The target is the ribosome silencing factor from Vampirovibrio.

Target sequence: MTQTPQNTMSAFELAVLAANLAEAKKASETLVLDTGKVSYLADYFVICTGDSPAQIRTIADEIDKAFRKHGQVRIGSELDKTYRWCLLDYGDVVIHVMHRNEREFYQLENFWSHANVVAPEKWLNRSLPEAS

Starting minibinder: MKKIKEFLDKYGAPFFKFLKYFLRKRKKNGSEELEEIFEKLFEKFLKRAKENGDDPDEVIKLLLQ

All structures and binding outcomes here are computed predictions, not assay results.

## Variant 1

Given K10Y/K25E, the model expects essentially unaltered binding. Binder Y10 engages target R84 and N101, where lysine only grazed R84. Binder E25 loses the salt bridge to target D89 and the hydrogen bond to the target L41 backbone, but binder R26 takes over both, which may cushion the charge reversal. The start remains the running best.

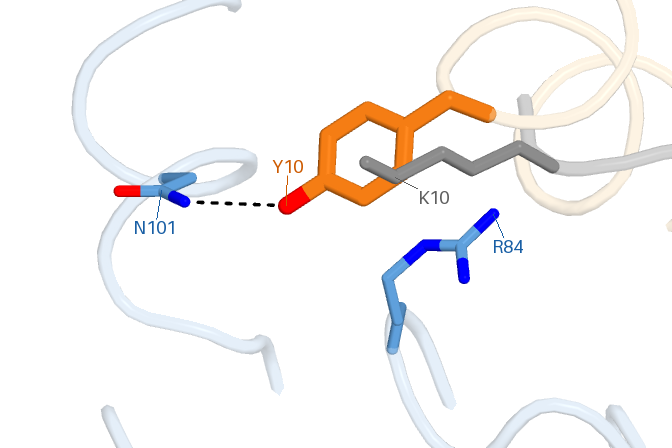
K10Y beside target R84 and N101, with the old side chain gray, the new one orange and target residues blue. Here and below, any dashes link polar atoms that lie close in one sampled model; only those that persist from model to model count as bonds in the text.

## Variant 2

What F15H/F45K produces is weaker predicted binding. In the running best, binder F45 rests on target Y106, and F15 grazes target W85 and Y106. The variant cannot be placed reliably, so it is only an inference that polar side chains suit this aromatic patch poorly.

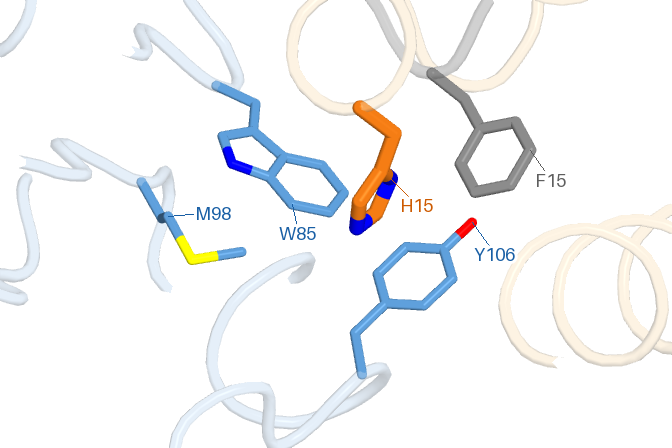
F15H laid onto the earlier design's pose, near target W85, M98 and Y106.

## Variant 3

If the binder is given K25W/R48L, it is predicted to bind far worse. The mutations remove the positive charges that paired with target D89 and E102, respectively. Losing both may be the cost, or tryptophan may be too bulky; the modelled complex is too uncertain to tell.

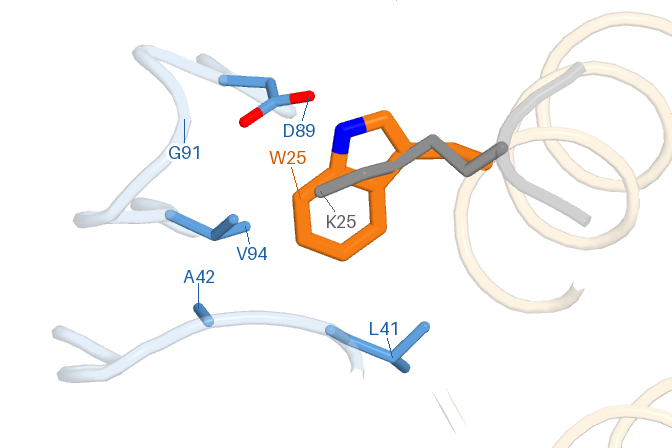
K25W laid onto the earlier design's pose, near target L41 and D89.

## Variant 4

Given F22Q/E33Q/K44G, the model expects diminished binding. Originally, binder E33 hydrogen-bonds to target S39, Y40 and W112, binder K44 lies against target F105 and Y106, and binder F22 brushes target L41. The new contacts are uncertain, but Q33 lacks glutamate's charge, and glycine both removes a side chain and tends to loosen helices.

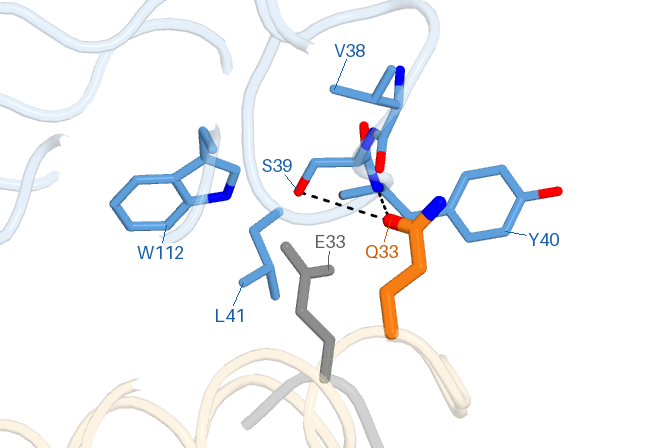
E33Q among target S39, Y40, L41 and W112.

## Variant 5

K10R/P14L/L41I produces weaker predicted binding. Binder K10 lay near target R84, P14 against target D80, and binder L41 against target Y106 and F111. No dependable arrangement emerges for the variant. Reshaping positions 14 and 41 could spoil the fit, but no single mutation can be blamed.

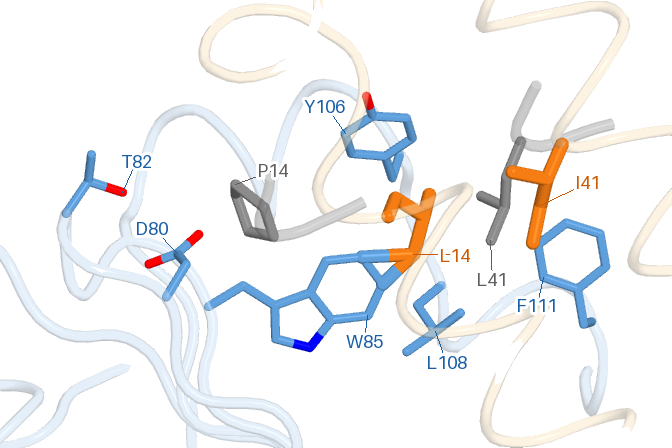
L41I and P14L with target D80, W85, Y106 and F111.

## Variant 6

If the binder is given Y11H/K17V, it is expected to bind far better. Binder K17 leaned only on target E78, whereas V17 nestles against E78, L79, D80 and W85. Binder H11, like the tyrosine before it, hardly reaches the target. A compact nonpolar fit at 17 is thus the likelier cause, though not isolated. Although binder Y21 loses its hydrogen bond to target D89, this becomes the running best.

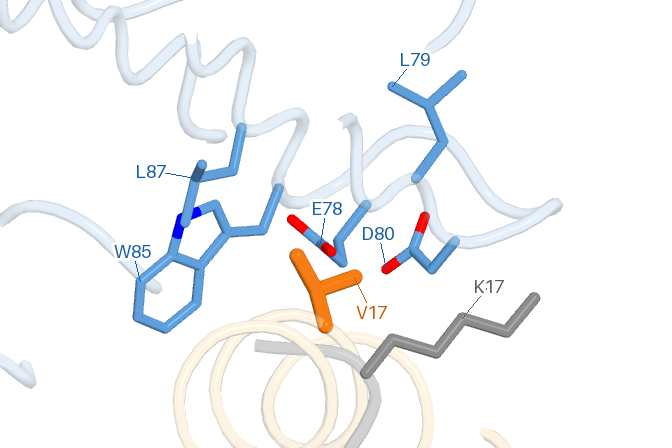
K17V with target E78, L79, D80 and W85.

## Variant 7

Given E33F/L41V/R48A, the model expects greatly diminished binding. The variant's placement is unreliable, leaving only chemical inference. Binder F33 cannot reproduce glutamate's hydrogen bonds, V41 has less reach toward target Y106, L108 and F111, and A48 cannot form a salt bridge with target E102.

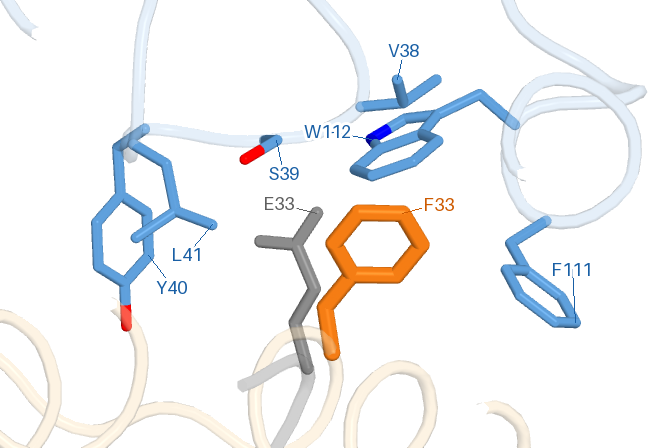
E33F with target S39, Y40, F111 and W112.

## Variant 8

What E33R/I37L produces is weaker modelled binding. Binder R33 touches target F111 but abandons the hydrogen bonds to S39, W112 and the Y40 backbone. Binder L37 keeps target F111 and loses W112. The vanished polar network plausibly explains the decline.

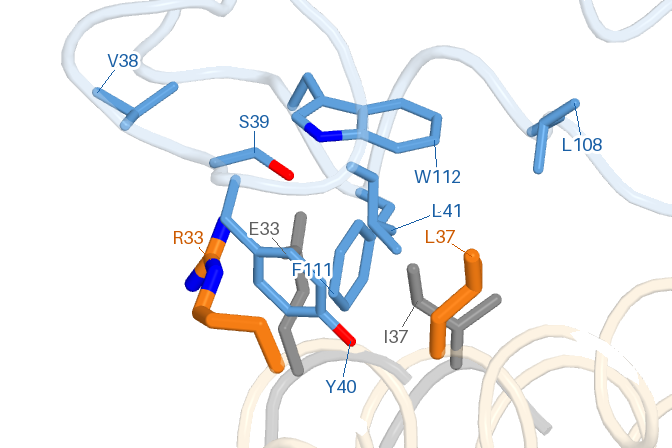
E33R and I37L with target S39, Y40, F111 and W112.

## Variant 9

With L41F/R48L, the binder is predicted to bind worse. Binder F41 trades target L108 for W85, while binder L48 stays on target F105 but forfeits the E102 salt bridge. Binder K44 also loses its hydrogen bond to the target F105 backbone. The new contacts apparently do not repay these losses.

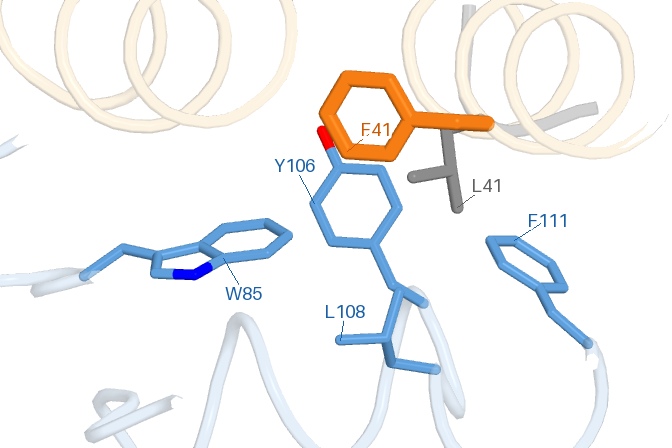
L41F among target W85, Y106, L108 and F111.

## Variant 10

Given Y21H/E36L, the model expects diminished binding. Binder H21 gains a hydrogen bond to target D89 and contact with I75, but leaves E78. Binder L36 loses a marginal contact with target F111. Binder P14 and V17 also shed contacts, suggesting that the first helix sits less snugly.

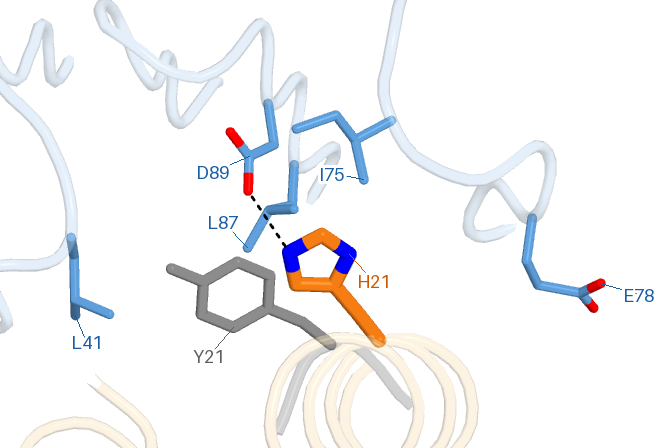
Y21H with target I75, E78, L87 and D89.

## Variant 11

K28H/I37L produces tighter predicted binding and gives the new running best. Binder position 28 makes no lasting target contact before or after. Binder L37 covers target F111 and W112 as isoleucine did, while binder E33 and E36 now reach F111 and binder L41 leaves it. Subtle repacking may explain the gain, though H28 could contribute. This also points to E33R as the liability in variant 8.

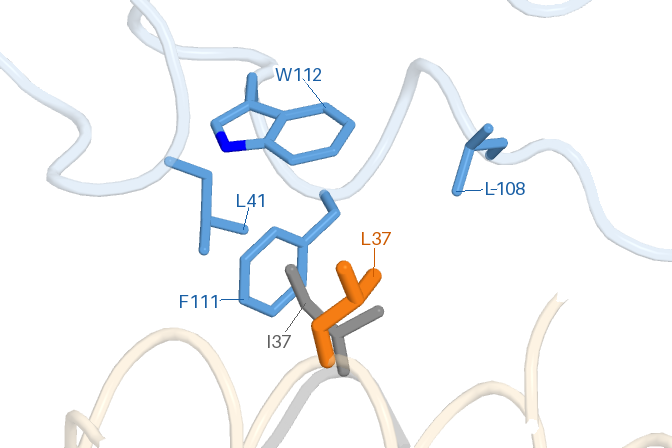
I37L with target L41, L108, F111 and W112.

## Variant 12

If the binder is given R24H/E33L, it is expected to bind far worse. Binder R24 formed salt bridges with target E78 and D89 and a hydrogen bond to the I75 backbone; H24 merely rests on I75. Binder L33 still touches target S39 and F111 but makes no hydrogen bonds. Packing alone seems a poor substitute for these polar interactions.

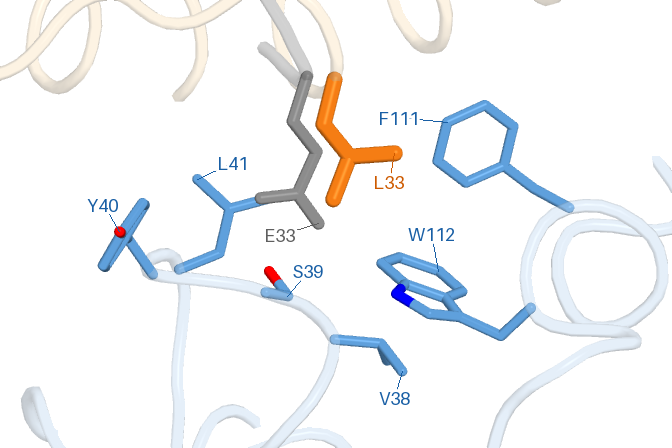
E33L with target S39, Y40, F111 and W112.

## Variant 13

Given Y21I/R24A, the model expects sharply diminished binding. Binder Y21 spanned target E78, L87 and D89, but I21 reaches only L87. Binder A24 loses arginine's salt bridges and scarcely meets target I75. With binder E33 retained this time, the drop suggests that the target's acidic patch matters in its own right.

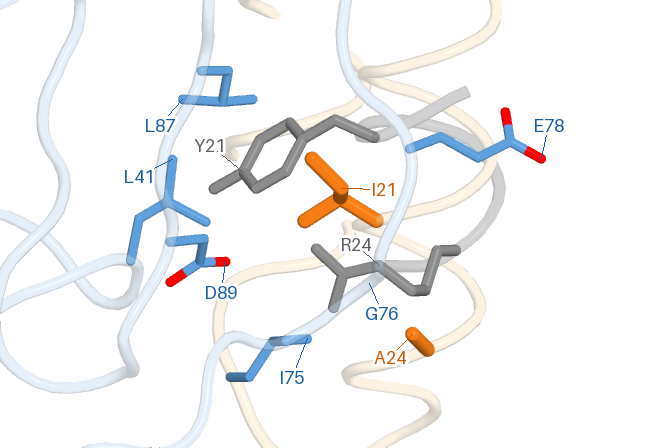
Y21I and R24A with target I75, E78, L87 and D89.

## Variant 14

What K10E/F16L/K40Q produces is tighter predicted binding. Binder E10 replaces a like charge near target R84 with a salt bridge and a backbone hydrogen bond, and binder H11 gains a hydrogen bond to target E102. Binder L16 stays off the interface, and Q40 keeps lysine's contact with target F111. Charge pairing is the plausible cause, though not tested alone. All three mutations enter the running best.

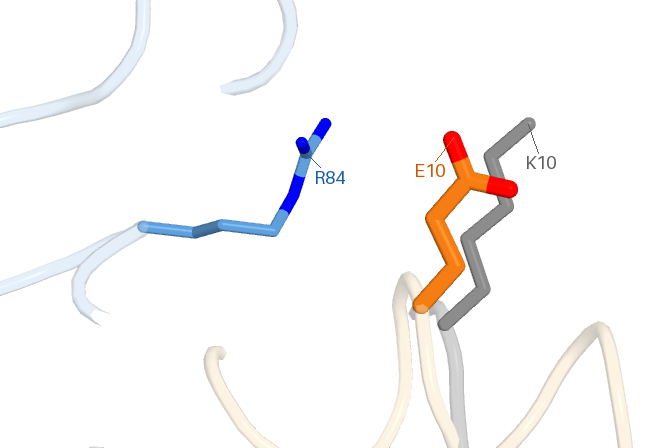
K10E beside target R84.

## Variant 15

With K3R/L34V, the binder is predicted to bind worse. Binder position 3 has no stable target contact with either residue. Binder L34 sat against target L41, which the shorter V34 only skims, so lost hydrophobic contact may be responsible.

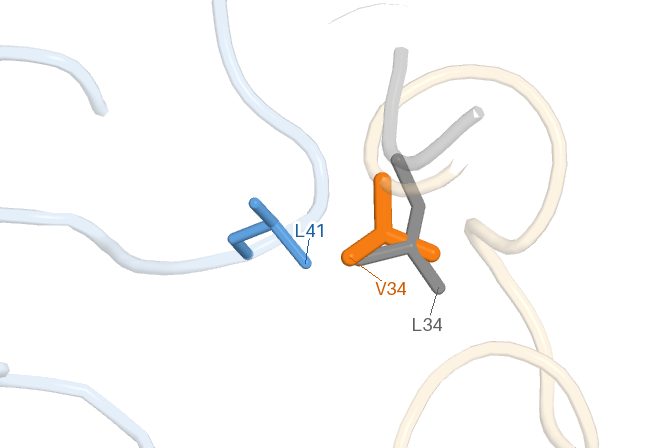
L34V beside target L41.

## Variant 16

Given L34V/K47E, the model expects diminished binding. Here binder V34 keeps its contact with target L41, and binder position 47 stays off the interface, so the contacts offer no clear explanation. The repeated decline casts suspicion on valine, which is less suited to helices than leucine.

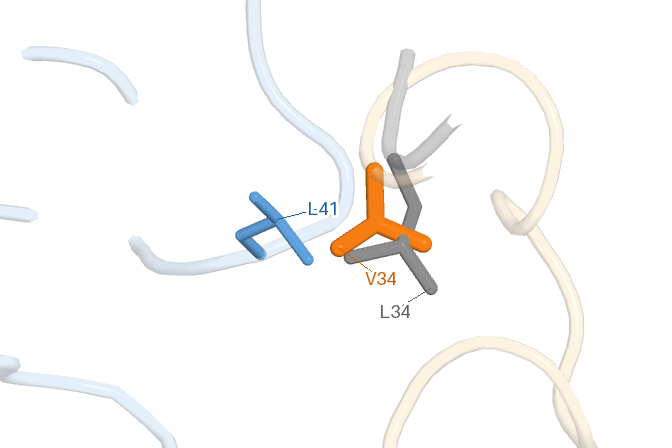
L34V next to target L41.

## Variant 17

A13G/K20N produces weaker predicted binding. Both binder positions are peripheral: G13 still grazes target D80 but no longer T82, and N20 grazes target E78 as lysine did. The contacts explain little, though glycine and asparagine may destabilize the first helix.

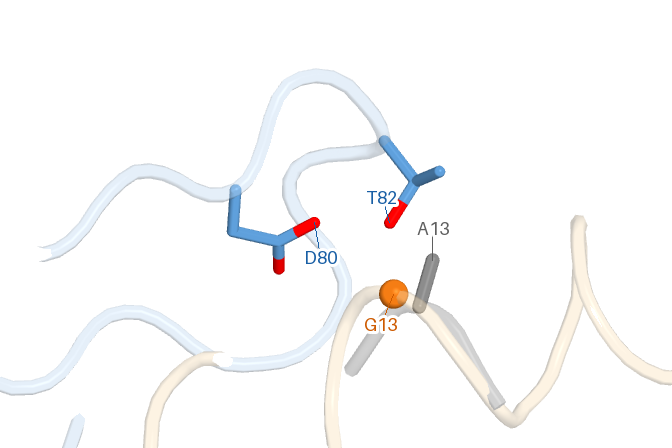
A13G near target D80 and T82.

## Final design

The overall best carries K10E/Y11H/F16L/K17V/K28H/I37L/K40Q, from variants 6, 11 and 14, and is predicted to bind far better than the start, with a confidently modelled interface.

Final sequence: MKKIKEFLDEHGAPFLVFLKYFLRKRKHNGSEELEELFEQLFEKFLKRAKENGDDPDEVIKLLLQ

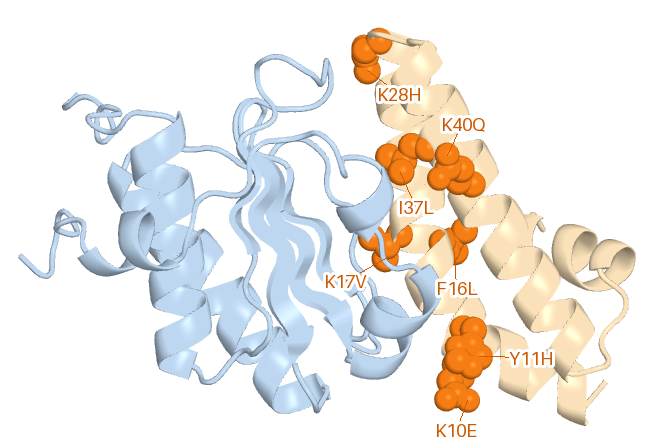
The final complex, with the target pale blue, the binder pale orange and side chains that differ from the start as orange spheres.

On the binder's first helix, the predictions favor an acid at 10 facing target R84, a compact nonpolar residue at 17 against target E78, L79 and D80, tyrosine at 21 across target L87, and arginine at 24 pairing with target E78 and D89.

On the second helix, they favor glutamate at 33, hydrogen-bonded to target S39, Y40 and W112. Leucines suit binder positions 34, 37 and 41, which together cover target L41, F111, W112, Y106 and L108. Long basic side chains at 44 and 48 lie on target F105, with binder R48 also pairing with target E102.

The predictions disfavor variants that replace binder Y21, R24, E33 or R48, shorten L34, put polar residues in place of F15 and F45, or introduce glycine into the helices. Because every variant combines mutations, each single-position preference remains an inference.